# Side-chain swaps in a minibinder against a Neisseriaceae cytoplasmic protein

The target is a cytoplasmic protein from Neisseriaceae, or possibly one domain of it.

Target sequence: MPNRFQVASSSGNKMTNLSTDEALGAAAIAAHQFSFKNKAYLLPPQRCGCFSCLAIFRSTELEEGDFVPEDDGQFTACCPYCGIDSVIGENCGYAITPELLAAMQDYWF

Starting binder sequence: NPSKEELKEIIKENPLEDREILTLIFKAPLKGSLSKEEAIEVLEDYNELLEEMKEETTDPKEKASIERVQLRNNIFLSKLKQ

Backbone model:
């Protein structure tokens, strides 16, 4: 794992050795962007999680009524268990684990 | 954690900031600052405010924005009441 997070520079020697807790915190911040206007990311069957109520579920549990339109015609998922728009799916590139969801809950809630 | 009265003031100041408002309402029972029944009351009062705003607006874009907020609120409210 890298030892710390930095702005990427392909030519510089940077070394970010993040502890497990620091890497988890960075992921919790970065993954949040995938909880908004996310219907297209959630259409393929995949593991999903809610960082409000910590439920882990399959994207196929999302129903038409769980999506709200946004002002540009995109849609945002609401959790099928708690109803909050705090759903992410593994196709965003982050493993959906209880640890990630708890870290996201702690940071964002 | 805001009190029930503080939440109502936050809502009145920026009623279309629904994602932020719903985060506060969701966490209030978890933090013990409101009961579940009080959270339901706050959310229902929020919908009433939105309905009054919708009746007063003549701008179709603002009406649509209010309706999107009501829809998001109602999804959460339905789960909260289960």
């Amino acid at each position: 794992m890298p030892n710390r997070f930095q702005v990427a520079s392909s030519s510089g020697n940077k070394m970010t050795n993040l502890s497990t807790d620091e890497a988890l915190g960075a992921a919790a911040i970065a993954a949040h962007q995938f909880s908004f206007k996310n219907k297209a990311y959630l259409l393929p069957p995949q593991r999903c999680g809610c960082f409000s109520c910590l439920a882990i579920f399959r994207s196929t549990e999302l129903e038409e009524g769980d999506f709200v339109p946004e002002d540009d015609g995109q849609f945002t998922a609401c959790c099928p268990y708690c109803g909050i728009d705090s759903v992410i799916g593994e196709n965003c590139g982050y493993a959906i684990t209880p640890e990630l969801l708890a870290a996201m809950q702690d940071y964002w809630f | 954690n805001p009190s029930k009265e503080e939440l109502k003031e936050i809502i009145k100041e920026n009623p279309l900031e629904d994602r932020e408002i719903l985060t506060l309402i969701f966490k209030a029972p978890l933090k013990g600052s409101l009961s579940k029944e009080e959270a339901i009351e706050v959310l229902e009062d929020y919908n009433e405010l939105l309905e009054e705003m919708k009746e007063e607006t003549t701008d179709p874009k603002e009406k649509a924005s209010i309706e999107r907020v009501q829809l998001r609120n109602n999804i959460f409210l339905s789960k909260l009441k289960q």

Every structure and verdict on binding here is a prediction from a modelled interface, not a measurement.

## R19M + L71F

With R19M + L71F in place, the target was predicted to be engaged far worse than by the running best, here the starting design. The binder's Arg19, on helix 2, had made a salt bridge to target Asp85, hydrogen bonded to Ser35 and the Asp85 backbone, and rested against Phe36. Its Leu71, on helix 4, had touched target Val68.

The variant could not be placed reliably on the target. Methionine cannot reproduce arginine's polar contacts, which makes that swap a suspect, but the bulkier Phe71 may also have contributed.

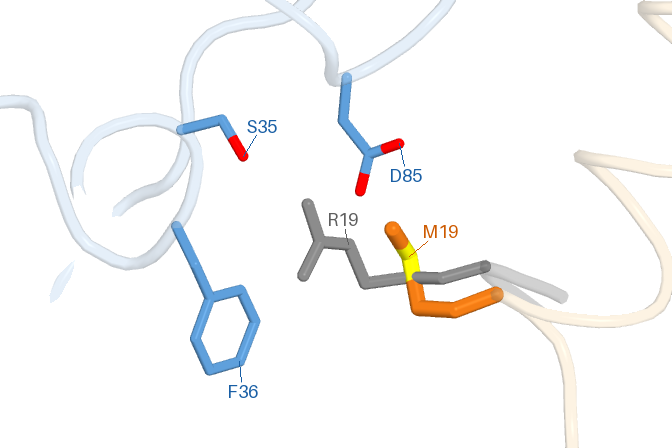
R19M laid onto the earlier design's pose near target Ser35, Phe36 and Asp85, with the old side chain gray, the new one orange and target residues blue. Dashes in these pictures mark polar contacts in a single prediction; a bond that most other predictions lack is treated as absent in the text.

## R72E

As a result of R72E, a great deal of predicted affinity was lost. The binder's Arg72, on helix 4, had formed salt bridges with target Glu70 and Asp85 and leaned on Val68. Glutamate hydrogen bonded to the Asp85 backbone, but it forfeited both bridges and put a negative charge beside that aspartate. The binder's Asp18 ended up near Asp85 too. Trading attraction for repulsion at an acidic patch was the likely cost.

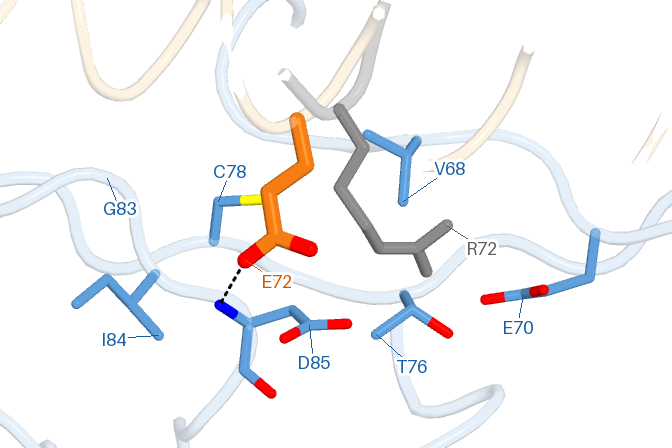
R72E with target Val68, Glu70, Ile84 and Asp85.

## R19P

On this prediction, R19P would make binding much weaker. No dependable bound arrangement emerged. Proline offers nothing to replace the binder arginine's bonds to target Ser35 and Asp85, and it lacks the backbone NH used in helical hydrogen bonding. Lost contacts, a disturbed helix 2 or both could have been responsible.

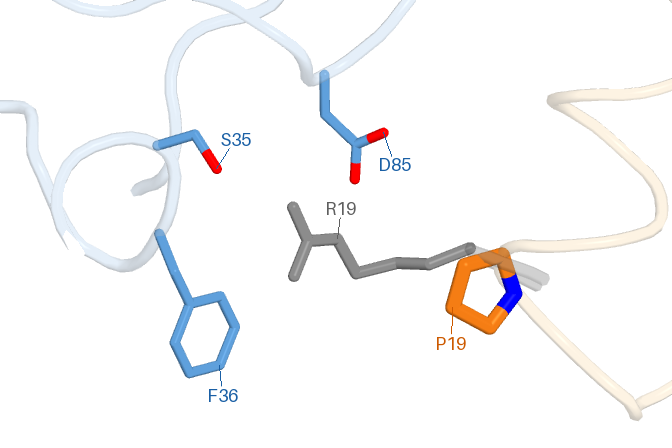
R19P laid onto the earlier design's pose beside target Ser35, Phe36 and Asp85.

## D18A

Predicted affinity after D18A stood level with that of the running best. Although it neighbored Arg19 on the binder's helix 2, position 18 made no lasting contact with the target as either aspartate or alanine. Removing a negative charge that was not engaging the target apparently bought nothing, and the swap was not kept.

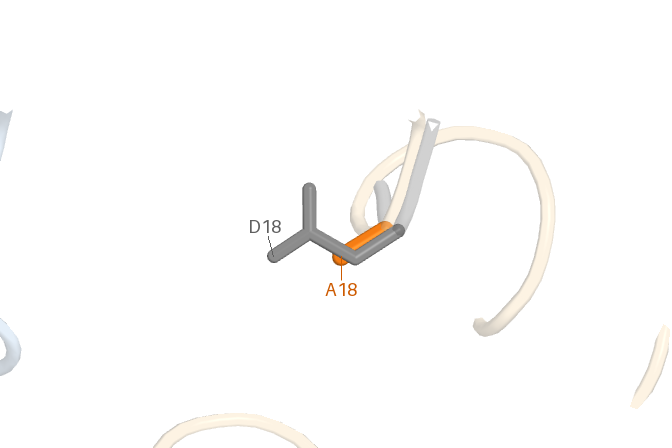
D18A, with no target residue close enough to be drawn.

## I75Q

With I75Q in place, the modelled binder engaged the target about as well as the running best did. Ile75, on the binder's helix 4, had lain against target Cys78 and Gly83. Glutamine kept both contacts, reached Val68 and hydrogen bonded to the Gly65 backbone. Meanwhile, binder Arg72 lost touch with Val68, and Lys79 with Gly83. The gains and losses may have cancelled, and isoleucine stayed.

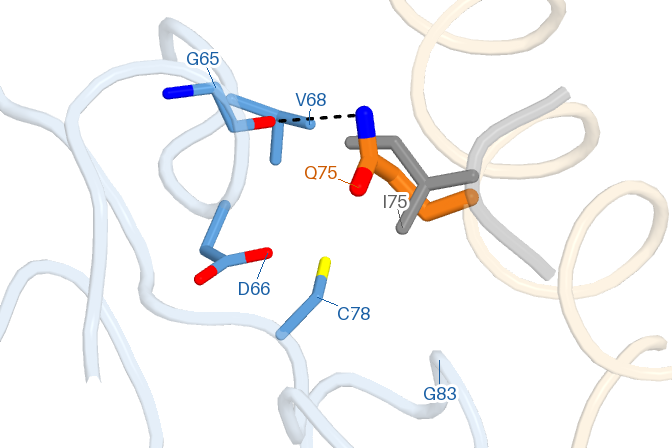
I75Q among target Gly65, Val68, Cys78 and Gly83.

## F76L

F76L cost the binder some predicted affinity. Phe76, on helix 4, had packed against target Ile84, and leucine still did. The visible losses were on the binder's helix 2, where Arg19 gave up its hydrogen bonds to target Ser35 and Phe26 left Phe109. One reading is that the phenyl ring helped seat both helices in a way the smaller, branched leucine could not.

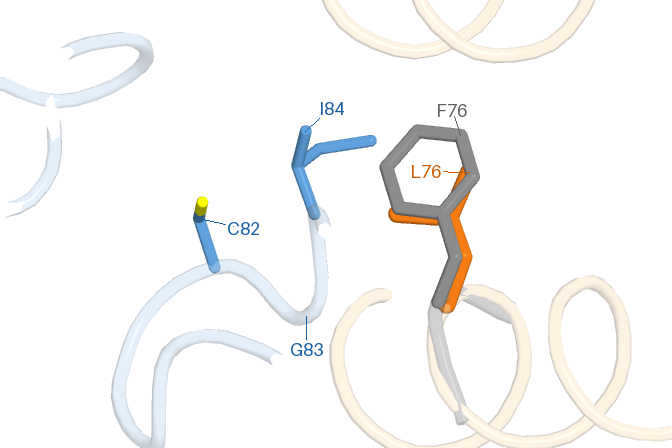
F76L next to target Cys82, Gly83 and Ile84.

## F76N

F76N was predicted to make binding much weaker. The small, polar asparagine only grazed target Gly83 and Ile84, so the hydrophobic contact that even leucine had preserved was mostly gone. Three other binder contacts also loosened: Phe26 with target Phe109, Arg72 with Asp85, and Lys79 with Tyr81. This suggested that position 76 needed both bulk and a nonpolar surface.

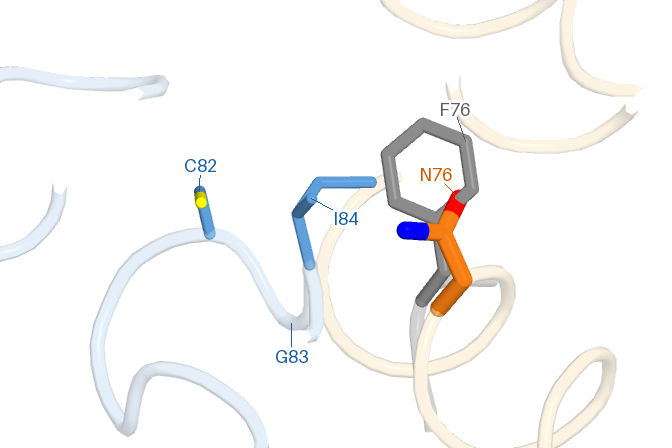
F76N facing target Cys82, Gly83 and Ile84.

## R68K + F76Y

Computed affinity after R68K + F76Y stood far below that of the running best. The binder's Arg68, on helix 4, had lain along target Pro69, Glu70 and Asp71, and lysine exchanged that packing for a salt bridge to Glu70. Binder Tyr76 still met target Ile84, but Arg19 lost its hydrogen bonds to Ser35. This variant alone could not show which swap did the damage.

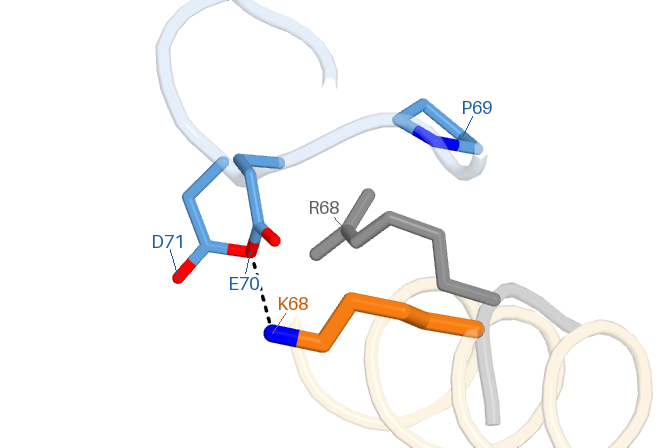
R68K beside target Pro69, Glu70 and Asp71.

## F76Y

With only F76Y in place, the target was predicted to be engaged far worse than by the running best. Tyrosine kept the contact with target Ile84, while binder Lys79 slipped off Tyr81 and Gly83. Those changes hardly explain so large a drop, though the added hydroxyl may have been hard to fit in a snug, nonpolar spot.

This swap was therefore enough to account for the previous result, leaving the effect of R68K unknown. Phe76 stayed.

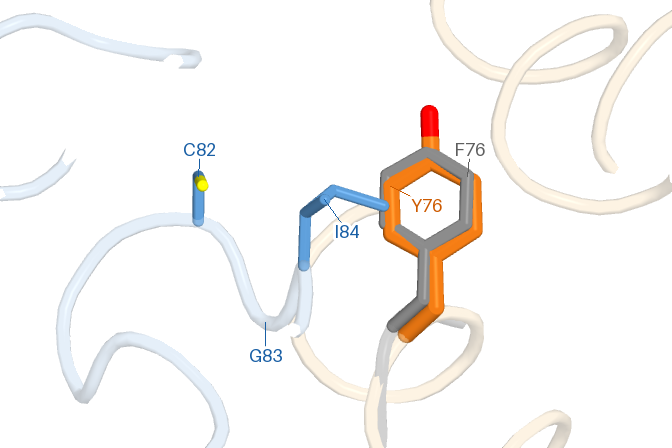
F76Y close to target Cys82, Gly83 and Ile84.

## F26V

As a result of F26V, predicted affinity was gained. Phe26, on the binder's helix 2, had touched target Ser52, Cys53, Cys82, Ile84 and Phe109. Valine kept only the hydrophobic Ile84 and Phe109. Binder Leu30, a turn along the helix, now reached Phe109 as well, while Arg72 stopped packing against Asp85.

The smaller side chain may have let this stretch of helix settle differently against Phe109. F26V was carried forward.

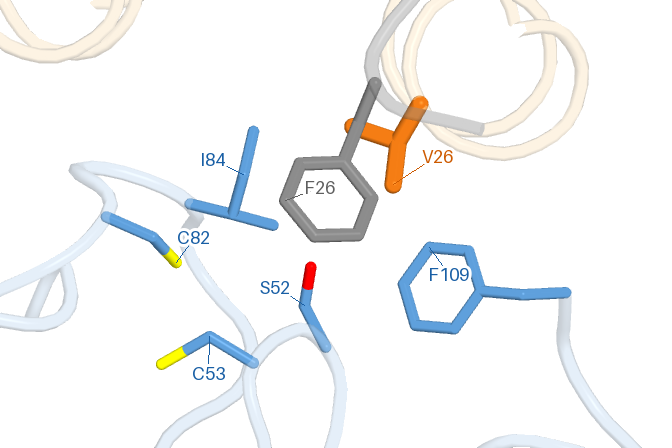
F26V with target Ser52, Cys53, Cys82, Ile84 and Phe109.

## T23H

On this prediction, T23H would leave binding essentially no different. Thr23, on the binder's helix 2, had touched only target Phe109. Histidine kept that contact and also packed against Asp85 and hydrogen bonded to it. Binder Leu22 picked up target Ile84, and Lys31 bonded to the Phe109 backbone. The contacts do not explain why these additions brought no benefit, and the running best kept Thr23.

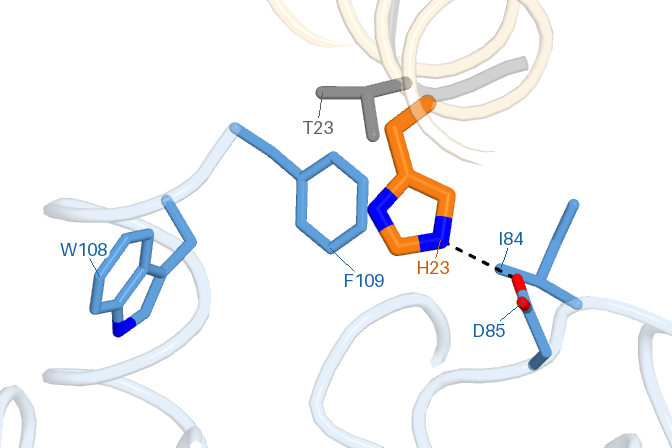
T23H near target Ile84, Asp85, Trp108 and Phe109.

## L30S + R68V

Affinity after L30S + R68V was expected to stand below that of the running best. The binder's Leu30 had rested on target Phe109, whereas serine made no sustained contact. At binder position 68, arginine had stretched along target Pro69, Glu70 and Asp71, and valine merely brushed Pro69. Each swap shortened a side chain and gave up packing, so either or both could have caused the loss.

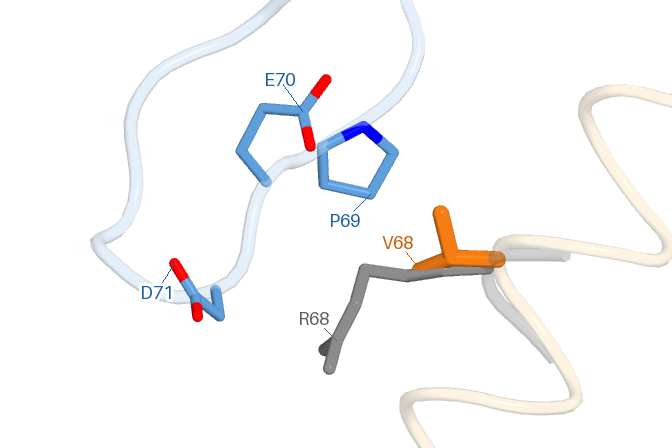
R68V opposite target Pro69, Glu70 and Asp71.

## R19K

With R19K in place, the modelled binder engaged the target worse than the running best did. Lysine preserved the salt bridge to target Asp85 and the contact with Phe36, but not the hydrogen bonds to the backbones of Ser35 and Asp85. Charge alone seemed insufficient. Arginine's flat guanidinium group can donate hydrogen bonds across a wider span than lysine's single amino group, which probably suited this site.

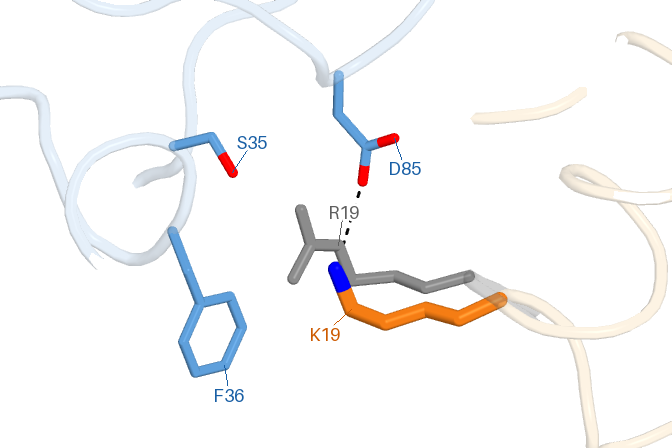
R19K against target Ser35, Phe36 and Asp85.

## K27A

K27A brought a gain in predicted affinity. Lys27, on the binder's helix 2, had touched target Phe109 without forming a salt bridge. Alanine kept that contact, and binder Leu30 added one with target Gln105.

A methyl group was apparently enough beside the aromatic ring. Alanine also favors helices and avoids confining a long, charged side chain, and either could have helped. K27A joined F26V in the running best.

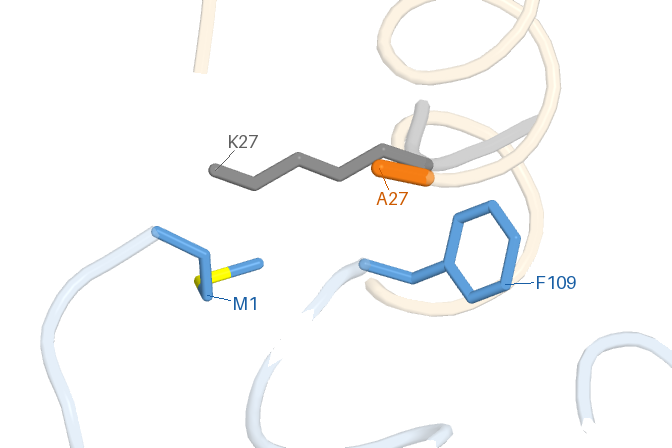
K27A with target Met1 and Phe109.

## I75L

I75L was predicted to make little difference to binding. Leucine at binder position 75 held on to target Cys78 but lost isoleucine's contact with Gly83. Together with the glutamine variant, this suggested a forgiving position where the exact shape of a medium-sized side chain mattered little. Ile75 was retained.

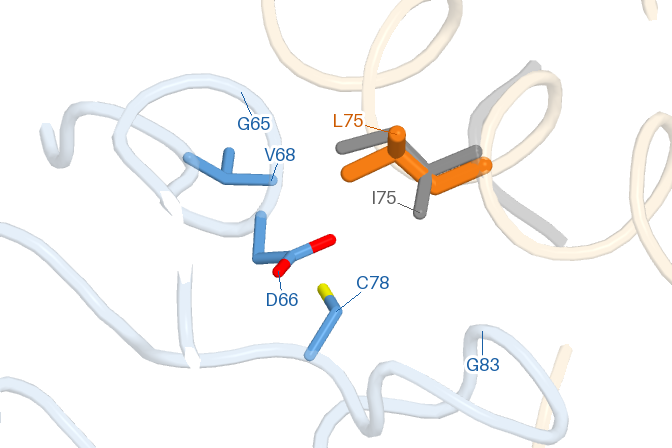
I75L near target Val68, Cys78 and Gly83.

## K61E

Computed affinity after K61E stood level with that of the running best, and the swap was dropped. Position 61 lay on the binder's helix 4, but neither lysine nor glutamate there kept any contact with the target. Unlike R72E, this charge reversal happened away from the interface, which probably explains why it was tolerated.

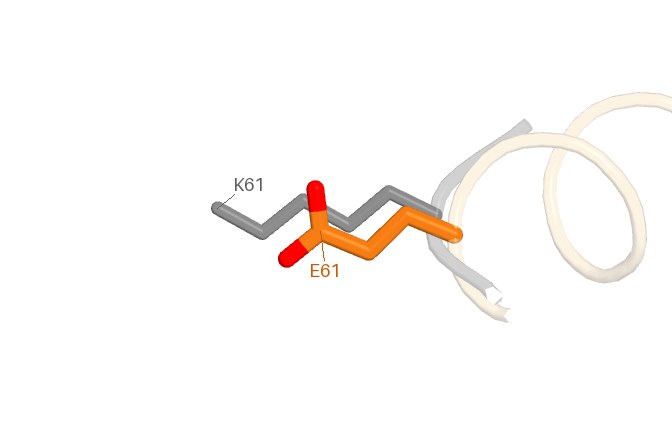
K61E, with no target residue near enough to appear.

## T23H + V69A

With T23H + V69A in place, the target was predicted to be engaged better than by the running best. Binder His23 again added a hydrogen bond and packing with target Asp85 while keeping Phe109. Binder Leu22 reached Ile84, and Lys31 both touched Phe109 and bonded to the Asp106 backbone. Position 69, on the binder's helix 4, had no regular target contact as valine or alanine.

Neither swap can take sole credit. T23H had been neutral before K27A arrived, and V69A, which might have altered the binder's own packing, was never tried alone. Both were carried forward.

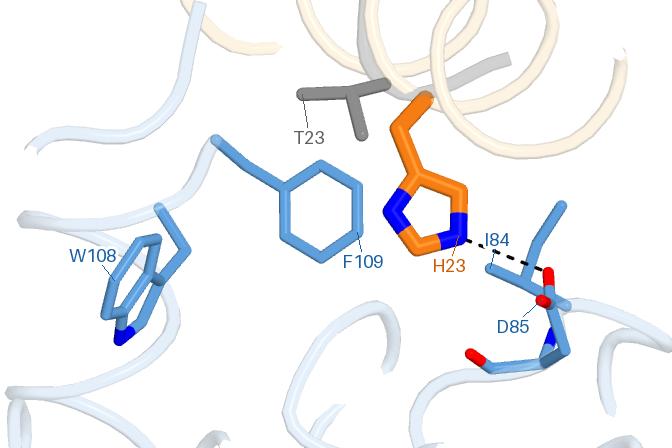
T23H alongside target Ile84, Asp85, Trp108 and Phe109.

## H23N

As a result of H23N, predicted affinity was lost. Asparagine at binder position 23 still touched target Phe109 but no longer bonded to or packed against Asp85. Binder Lys31 also let go of Asp106 and Phe109. Histidine's larger ring seemed better able to span Asp85 and Phe109 in this background, although that did not settle what V69A had contributed. His23 stayed.

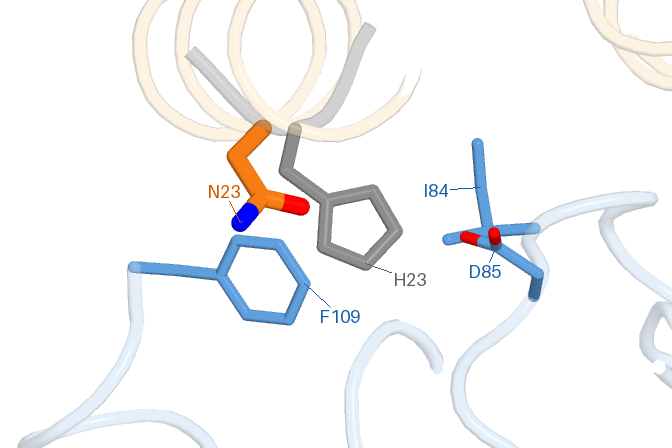
H23N by target Ile84, Asp85 and Phe109.

## V26F

On this prediction, V26F would leave binding about the same. The restored phenylalanine regained target Ser52 while keeping Ile84 and Phe109, and binder Ser65 hydrogen bonded to target Asp71. In exchange, the binder lost the packing of Leu22 on Ile84, His23 on Asp85, and Leu30 on Phe109. Valine's earlier advantage thus appeared to depend on the surrounding sequence. The running best kept Val26.

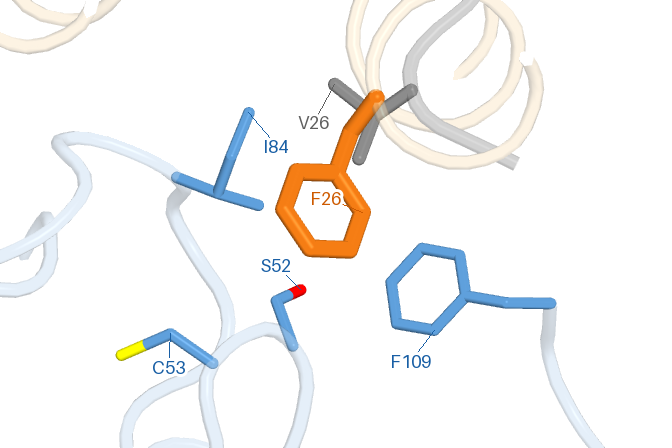
V26F with target Ser52, Cys53, Ile84 and Phe109.

## The overall best design

The best design carried T23H + F26V + K27A + V69A. It was predicted to bind far better than the starting design, with a confidently modelled interface.

Final binder sequence: NPSKEELKEIIKENPLEDREILHLIVAAPLKGSLSKEEAIEVLEDYNELLEEMKEETTDPKEKASIERAQLRNNIFLSKLKQ

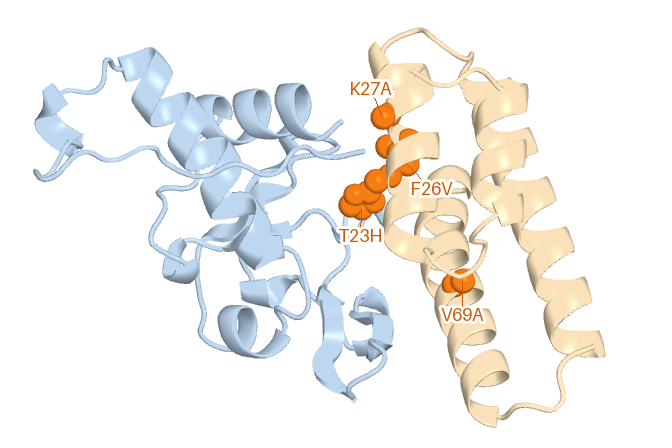
The whole final complex, with the target pale blue, the binder pale orange and the side chains that differ from the start as orange spheres.

## What this target wants from a binder

The predictions favored two arginines around target Asp85. Binder Arg19 paired with it while hydrogen bonding to Ser35, and even lysine fell short there. Binder Arg72 bridged Asp85 and Glu70, making that a position where negative charge is best avoided.

Against target Ile84, the models favored phenylalanine at binder position 76. Leucine was worse, and asparagine and tyrosine were far worse. Around target Phe109, they favored alanine over lysine at binder position 27 and, in the final background, histidine over asparagine at 23, where it also reached Asp85. Both hydrophobic residues tried at 26 served in the end, with valine ahead only in the earlier setting.

Binder Leu22, Leu30, Lys31, Arg68, Leu71 and Lys79 completed the modelled interface, though none was swapped on its own. Position 75 tolerated glutamine or leucine, and the swaps at 18 and 61, off the interface, changed little. Overall, the predictions favored preserving the two arginines and Phe76 while adjusting the fit of helix 2 against target Phe109.